The starting design is a 118-residue nanobody that rests its CDR2 and CDR3 loops against a helical patch and the adjoining strands of ORF116, an uncharacterized protein from Acidianus filamentous virus 1.

Target sequence: MGSYLLNGFSPAMLASGHSVVFFNQIPDVMLCGALTSDELVNAIGHKSTINLINRICQTNLKENRIQVMLQDGDEAFIVVVTERLEEGKVLSDEEITKMFEDGKIKIYYARVHSVV

Starting design: QVQLVESGGGLVQPGGSLRLSCAASGFTFSKNGMTWVRQAPGKGPEWIAVISKDGRSWRTDSTKGRFTISRDNAKNTLYLQMTSLKPEDTALYYCAKFTFDFRLLPYRGPGTQVTVSS

Nothing here is measured: structures and binding effects alike are computed. Numbering runs sequentially along each chain, not by an antibody scheme.

In CDR2, Trp58 lies across target Val29, Cys32, Gly33, Thr36 and Cys57 and hydrogen-bonds to the Cys57 backbone. Binder Trp47, Val50 and Ser52 meet target Met30, Val29 and Thr36, respectively. In CDR3, Phe98, Phe100 and Phe102 gather around target Met30, while Asp101 forms a salt bridge with target Arg111.

Problem: What does Asp101Thr+Arg103Asn do by removing two charges from CDR3?

Solution: Predicted binding is about the same, so the parent sequence, the best so far, stays. Thr101 trades the salt bridge for a backbone hydrogen bond to target Tyr109, which may compensate. Position 103 has no stable contact either way.

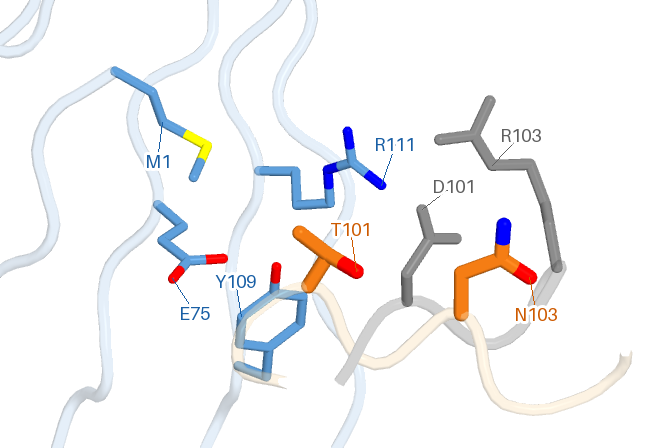
Asp101Thr+Arg103Asn, with old side chains in gray, new ones in orange and target residues, including Tyr109 and Arg111, in blue. Here and below, any dashes link polar atoms that lie close in one sampled model; the description keeps to bonds found in a majority of the models.

Problem: How does an aromatic ring fare in CDR3, with Arg103Tyr?

Solution: It is predicted to strengthen binding and enters the parent sequence. Arginine had no lasting partner, whereas tyrosine lies against Phe22, Asn24 and Tyr109 on the target's strands. Covering that partly aromatic surface probably helps in this setting.

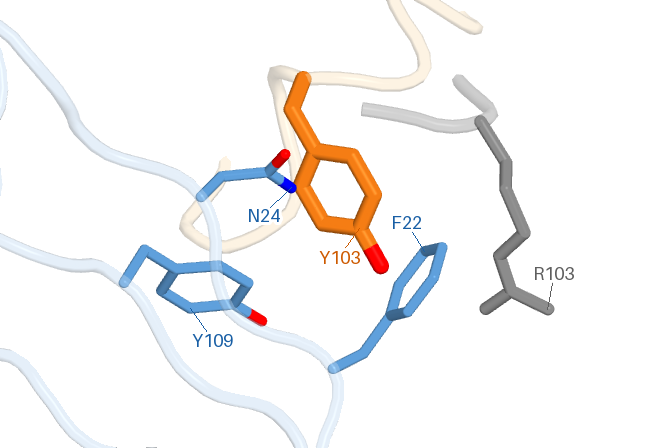
Arg103Tyr beside target Phe22, Asn24 and Tyr109, with the old binder overlaid on the new pose.

Problem: What follows from Asn32His+Phe102Leu, in CDR1 and CDR3?

Solution: The modelled interaction gets weaker. Neither residue at binder position 32 holds a contact. Leu102 keeps phenylalanine's current partners, target Ile26 and Met30, and adds Tyr109, which binder Tyr103 loses. This pair alone cannot tell us which mutation is responsible.

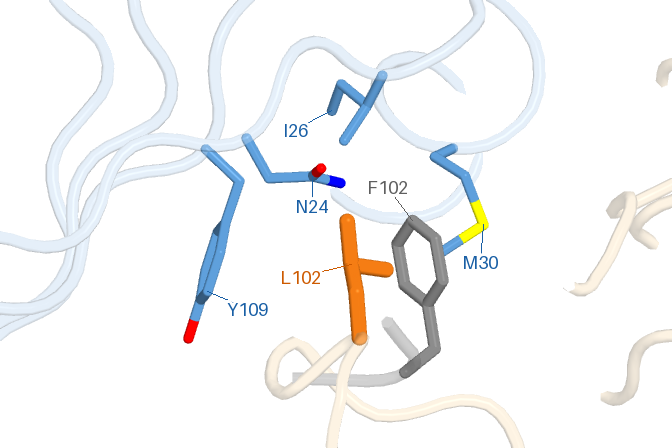
Phe102Leu near target Ile26, Met30 and Tyr109.

Problem: What if both CDR2 and CDR3 get a smaller side chain, with Trp58Tyr+Phe102Leu?

Solution: This variant is predicted to bind far worse. Tyr58 still reaches target Cys32, Thr36 and Cys57, but loses Val29, Gly33 and the backbone hydrogen bond. Leu102 retains its partners and adds others, so the smaller ring at 58 plausibly accounts for much of the drop.

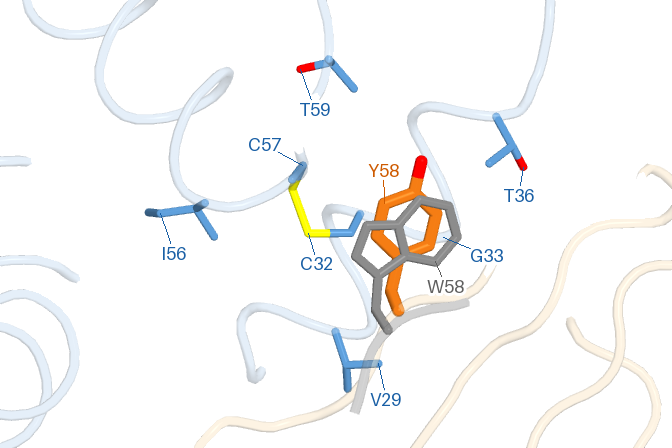
Trp58Tyr among target Val29, Cys32, Gly33, Thr36 and Cys57.

Problem: What does Arg59Ile do by replacing a CDR2 charge with a hydrocarbon?

Solution: Predicted binding hardly changes, and the mutation is not kept. Both side chains only graze target Val29, so their chemistry probably matters little.

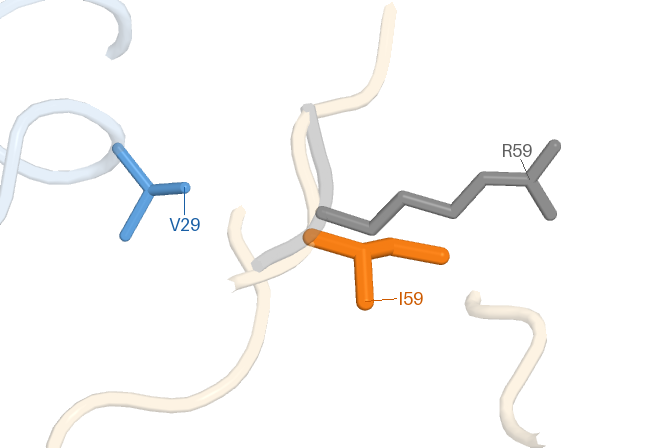
Arg59Ile beside target Val29.

Problem: How does CDR3 respond to the more polar Phe100Tyr+Tyr103Asn?

Solution: The pair is predicted to weaken binding. Tyr100 hydrogen-bonds to the backbone of target Met30 and Ala34, but gives up phenylalanine's contacts with target Ser3, Ser37 and Glu75. Asn103 lets go of the strands. New hydrogen bonds evidently do not guarantee a gain.

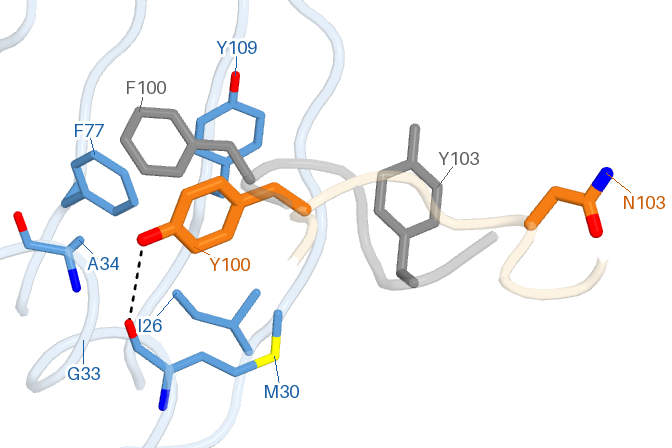
Phe100Tyr+Tyr103Asn with target Met30, Ala34, Phe77 and Tyr109, the old binder overlaid on the new pose.

Problem: What if an arginine leaves CDR2 and another enters CDR3, with Arg56Gln+Phe100Arg?

Solution: The modelled interaction holds about level, and the parent sequence stays. Gln56 loses a hydrogen bond to the backbone of target Gln58. Arg100 leaves target Ala34 and Phe77 but meets Met1 and forms a salt bridge with Glu75, perhaps offsetting the losses.

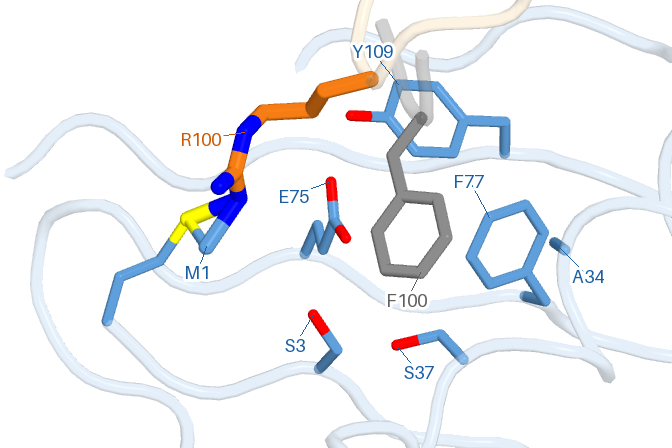
Phe100Arg near target Met1, Ala34, Glu75 and Phe77.

Problem: What does a single added hydroxyl do, with Phe100Tyr alone?

Solution: The variant is predicted to bind worse. The ring keeps target Ala34 and Phe77 and exchanges Ser3, Ser37 and Glu75 for Tyr109, forming no hydrogen bond. Binder Phe102 also loses target Ile26 and Met30, suggesting that this version of the loop accommodates the hydroxyl poorly.

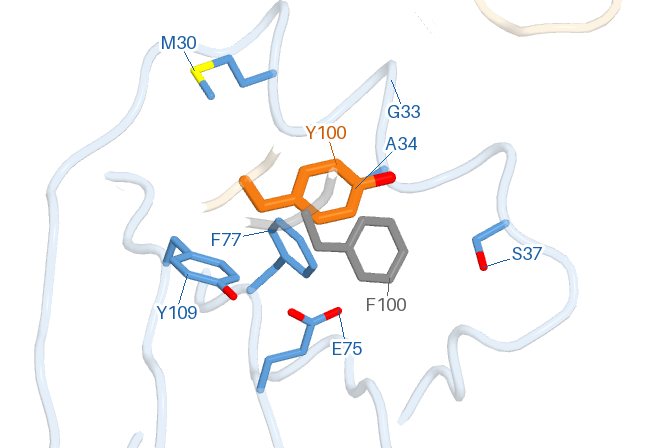
Phe100Tyr among target Ala34, Ser37, Glu75, Phe77 and Tyr109.

Problem: How do two aliphatic residues fare in CDR3, with Asp101Ile+Phe102Leu?

Solution: They are predicted to weaken binding. Position 101 only brushes target Tyr109 and Arg111, before and after. Leu102 swaps target Ile26 for Phe77, while binder Phe98 loses target Met30 and binder Phe100 loses target Ala34. Looser packing on the helix may be the cost.

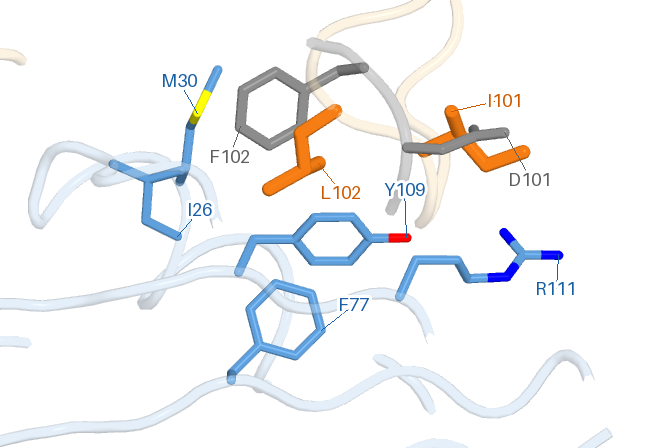
Asp101Ile+Phe102Leu with target Ile26, Met30, Phe77, Tyr109 and Arg111.

Problem: What does Phe102Leu do by itself?

Solution: The modelled interaction weakens. Leucine keeps target Ile26 and Met30 and gains Tyr109, but binder Tyr103 loses that residue and binder Trp58 no longer packs against target Cys57. The flat phenyl ring may help position its neighbours.

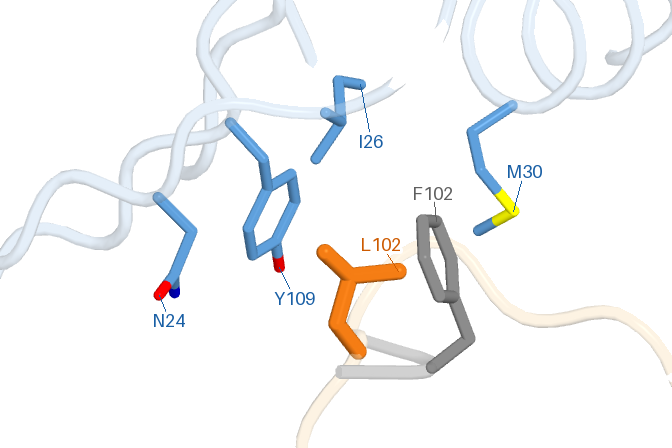
Phe102Leu beside target Asn24, Ile26, Met30 and Tyr109.

Problem: What happens with Trp58His+Tyr103Gln, which puts smaller, polar residues in both loops?

Solution: Binding is predicted to weaken greatly. His58 hydrogen-bonds to the backbone of target Cys32 and Cys57 but no longer covers Val29, Gly33 or Thr36. Gln103 bonds to target Asn24 while losing Phe22 and Tyr109. The polar bonds seem a poor substitute for broad packing.

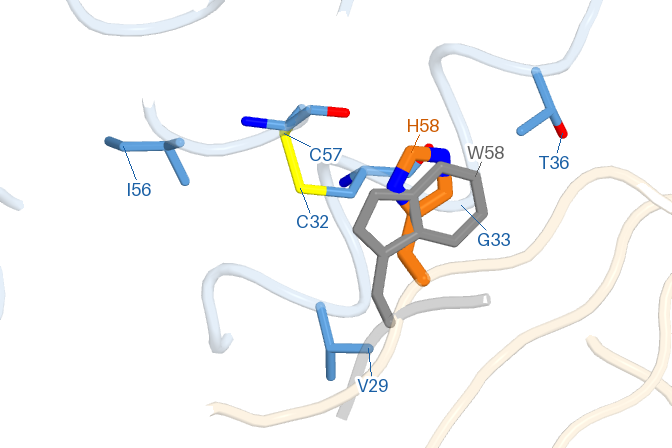
Trp58His among target Val29, Cys32, Gly33, Thr36 and Cys57.

Problem: What if CDR3 gives up two rings, with Phe98Leu+Tyr103Asn?

Solution: This variant is predicted to bind better and becomes the parent sequence. Leu98 keeps target Met30 and Gly33 but not Ala34, and Asn103 has no stable partner. Elsewhere, binder Trp47, Val50 and Phe100 gain target Pro27, Met30 and Ile26, respectively. The local losses do not explain the gain, though the interface may settle better as a whole. Neither mutation can be credited alone.

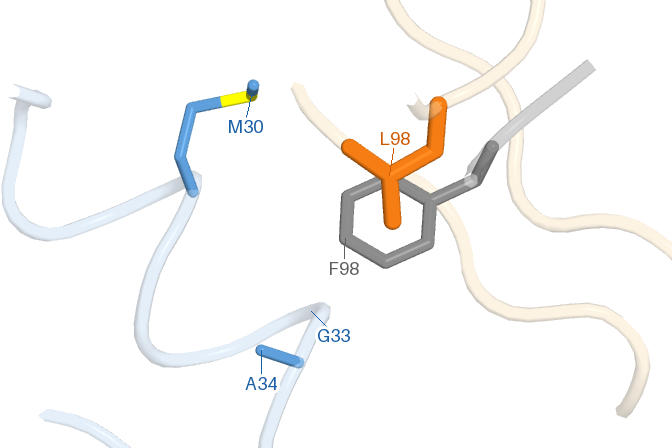
Phe98Leu beside target Met30, Gly33 and Ala34.

Problem: How does Phe100Tyr+Phe102Leu fare in this altered CDR3?

Solution: The modelled interaction gets weaker. Tyr100 loses target Ile26 but hydrogen-bonds to Asn24 and the backbone of Met30 and Ala34. Phe102 had been resting on target Phe22, whereas Leu102 meets target Asn24. Losing that aromatic pairing may outweigh the new bonds.

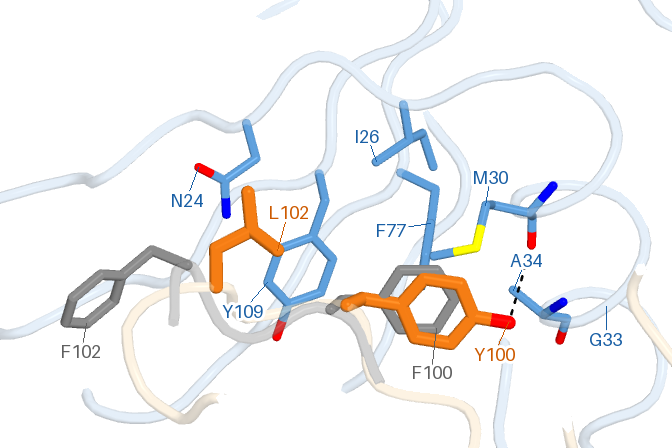
Phe100Tyr+Phe102Leu with target Asn24, Ile26, Met30, Ala34 and Tyr109.

Problem: What comes of the branched side chains of Val50Thr+Trp58Val in CDR2?

Solution: The variant is predicted to bind far worse, and it cannot be placed reliably on the target. Val50 had touched target Val29 and Met30, next to the patch under binder Trp58. Adding polarity and removing the large ring probably undermines this foothold, but there are no trustworthy new contacts to read.

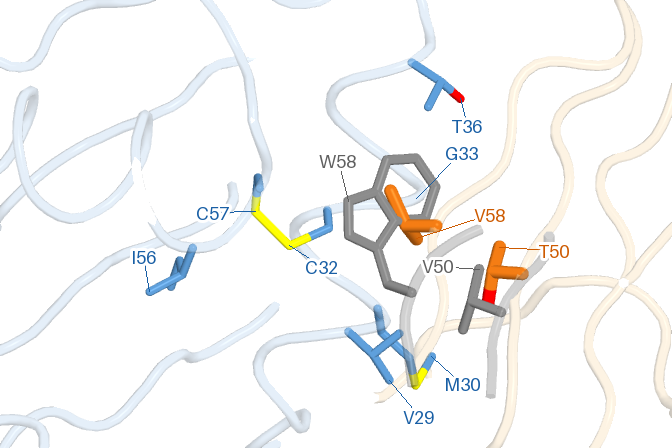
Val50Thr+Trp58Val with target Val29, Met30, Cys32, Thr36 and Cys57.

Problem: What if one CDR3 residue loses a hydroxyl and the next gains one, with Thr99Val+Phe100Tyr?

Solution: The modelled interaction gets stronger, and both mutations join the parent sequence. Val99, like threonine, only skims target Met30. Tyr100 keeps target Met30, Ala34, Phe77 and Tyr109, hydrogen-bonds to the backbone of the first two, and makes backbone hydrogen bonds to Tyr109 and Arg111. Target Asn24 gains backbone bonds from binder Asp101 and Phe102, plus packing from binder Leu104. Since Phe100Tyr alone was unfavorable earlier, its value probably depends on the surrounding loop, though Val99's share is not isolated.

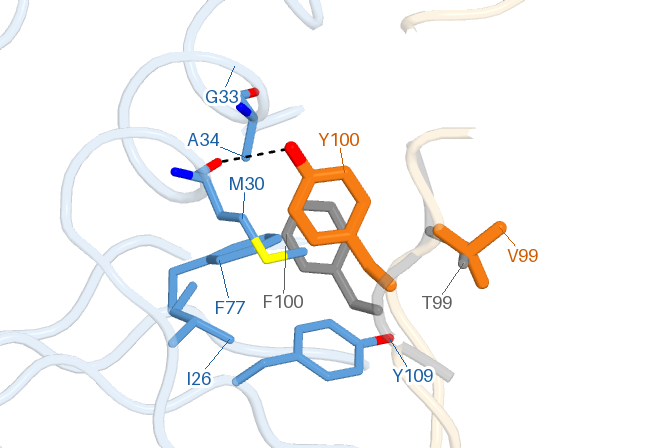
Thr99Val+Phe100Tyr among target Met30, Ala34, Phe77 and Tyr109.

Problem: How does a compact side chain fare there, with Tyr100Val?

Solution: It is predicted to weaken binding sharply. Valine touches only target Ser37, the pose shifts, and binder Asp101 loses its bonds to target Asn24 and Arg111. Valine appears too short to span helix and strands as tyrosine does.

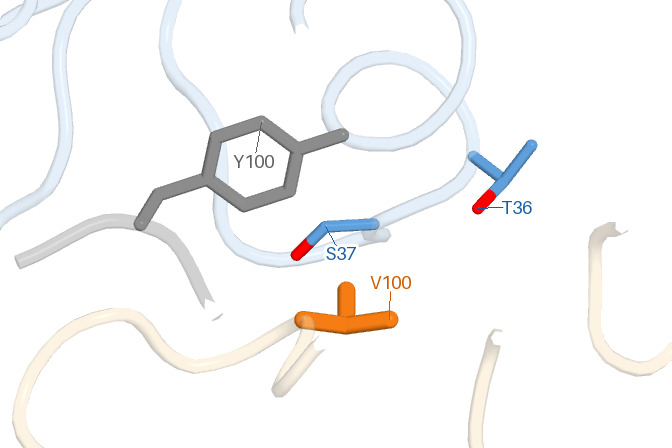
Tyr100Val near target Thr36 and Ser37, with the old binder overlaid on the new pose.

Problem: What does Val99Leu+Leu104Asn do, adding bulk at one CDR3 site and polarity at another?

Solution: The modelled interaction becomes much weaker. Leu99 reaches target Ala34, Glu75 and Phe77, while Asn104 abandons leucine's hold on target Asn24, Ile26 and Met30. The binder shifts, and its Trp58 loses target Cys57. Crowding at 99, lost hydrophobic packing at 104, or both could be responsible.

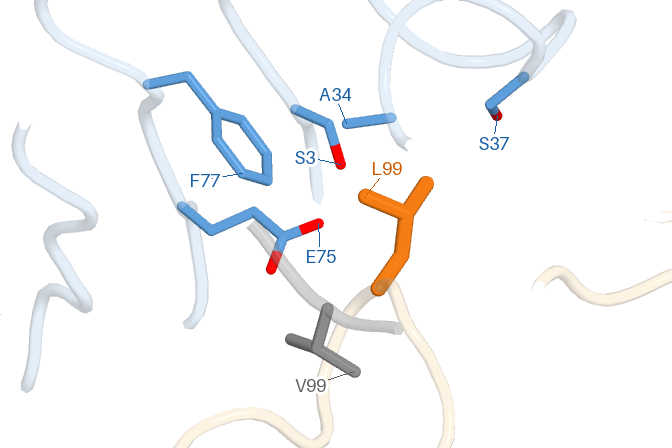
Val99Leu near target Ala34, Glu75 and Phe77, with the old binder overlaid on the new pose.

Problem: What results from trimming side chains in both loops, with Trp58Leu+Leu104Ser?

Solution: This variant is predicted to bind far worse, with no dependable pose. Leucine cannot supply tryptophan's side-chain hydrogen bond to target Cys57, and serine offers little to target Ile26 and Met30, so two footholds probably suffer together.

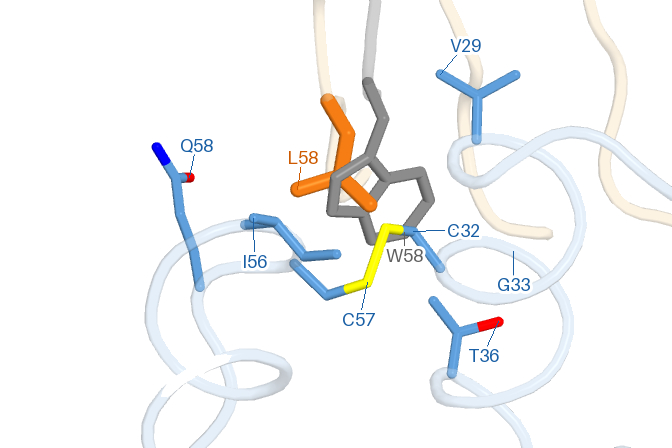
Trp58Leu with target Val29, Cys32, Gly33, Thr36 and Cys57.

The best design overall carries Phe98Leu+Thr99Val+Phe100Tyr+Arg103Asn relative to the start. It is predicted to bind far better than the starting design, through a confidently modelled interface.

Final design: QVQLVESGGGLVQPGGSLRLSCAASGFTFSKNGMTWVRQAPGKGPEWIAVISKDGRSWRTDSTKGRFTISRDNAKNTLYLQMTSLKPEDTALYYCAKLVYDFNLLPYRGPGTQVTVSS

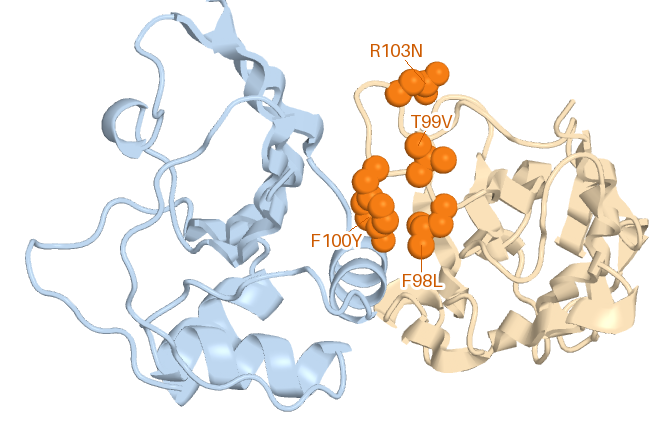
The whole final complex, with the target pale blue, the binder pale orange and side chains that differ from the start as orange spheres.

What, then, does this target want? The predictions favor broad hydrophobic cover of its helical patch, supported by hydrogen bonds to its backbone. Binder position 58 is best left as tryptophan: every replacement comes with a large predicted loss, although always alongside a second mutation. Binder Trp47, Val50, Leu98 and Leu104 supply nonpolar packing around target Met30.

In CDR3, the predictions favor a large residue at 100, with tyrosine preferred in the company of Leu98, Val99 and Asn103, and they favor phenylalanine over leucine at 102. Binder Asp101 pairs with target Arg111, though that bridge appears dispensable in the starting design. Tyrosine helps at 103 in one setting without being essential, and binder position 59 tolerates isoleucine. The changes to avoid are smaller residues at 58, valine at 100, leucine at 102 and, less certainly, small polar residues at 104.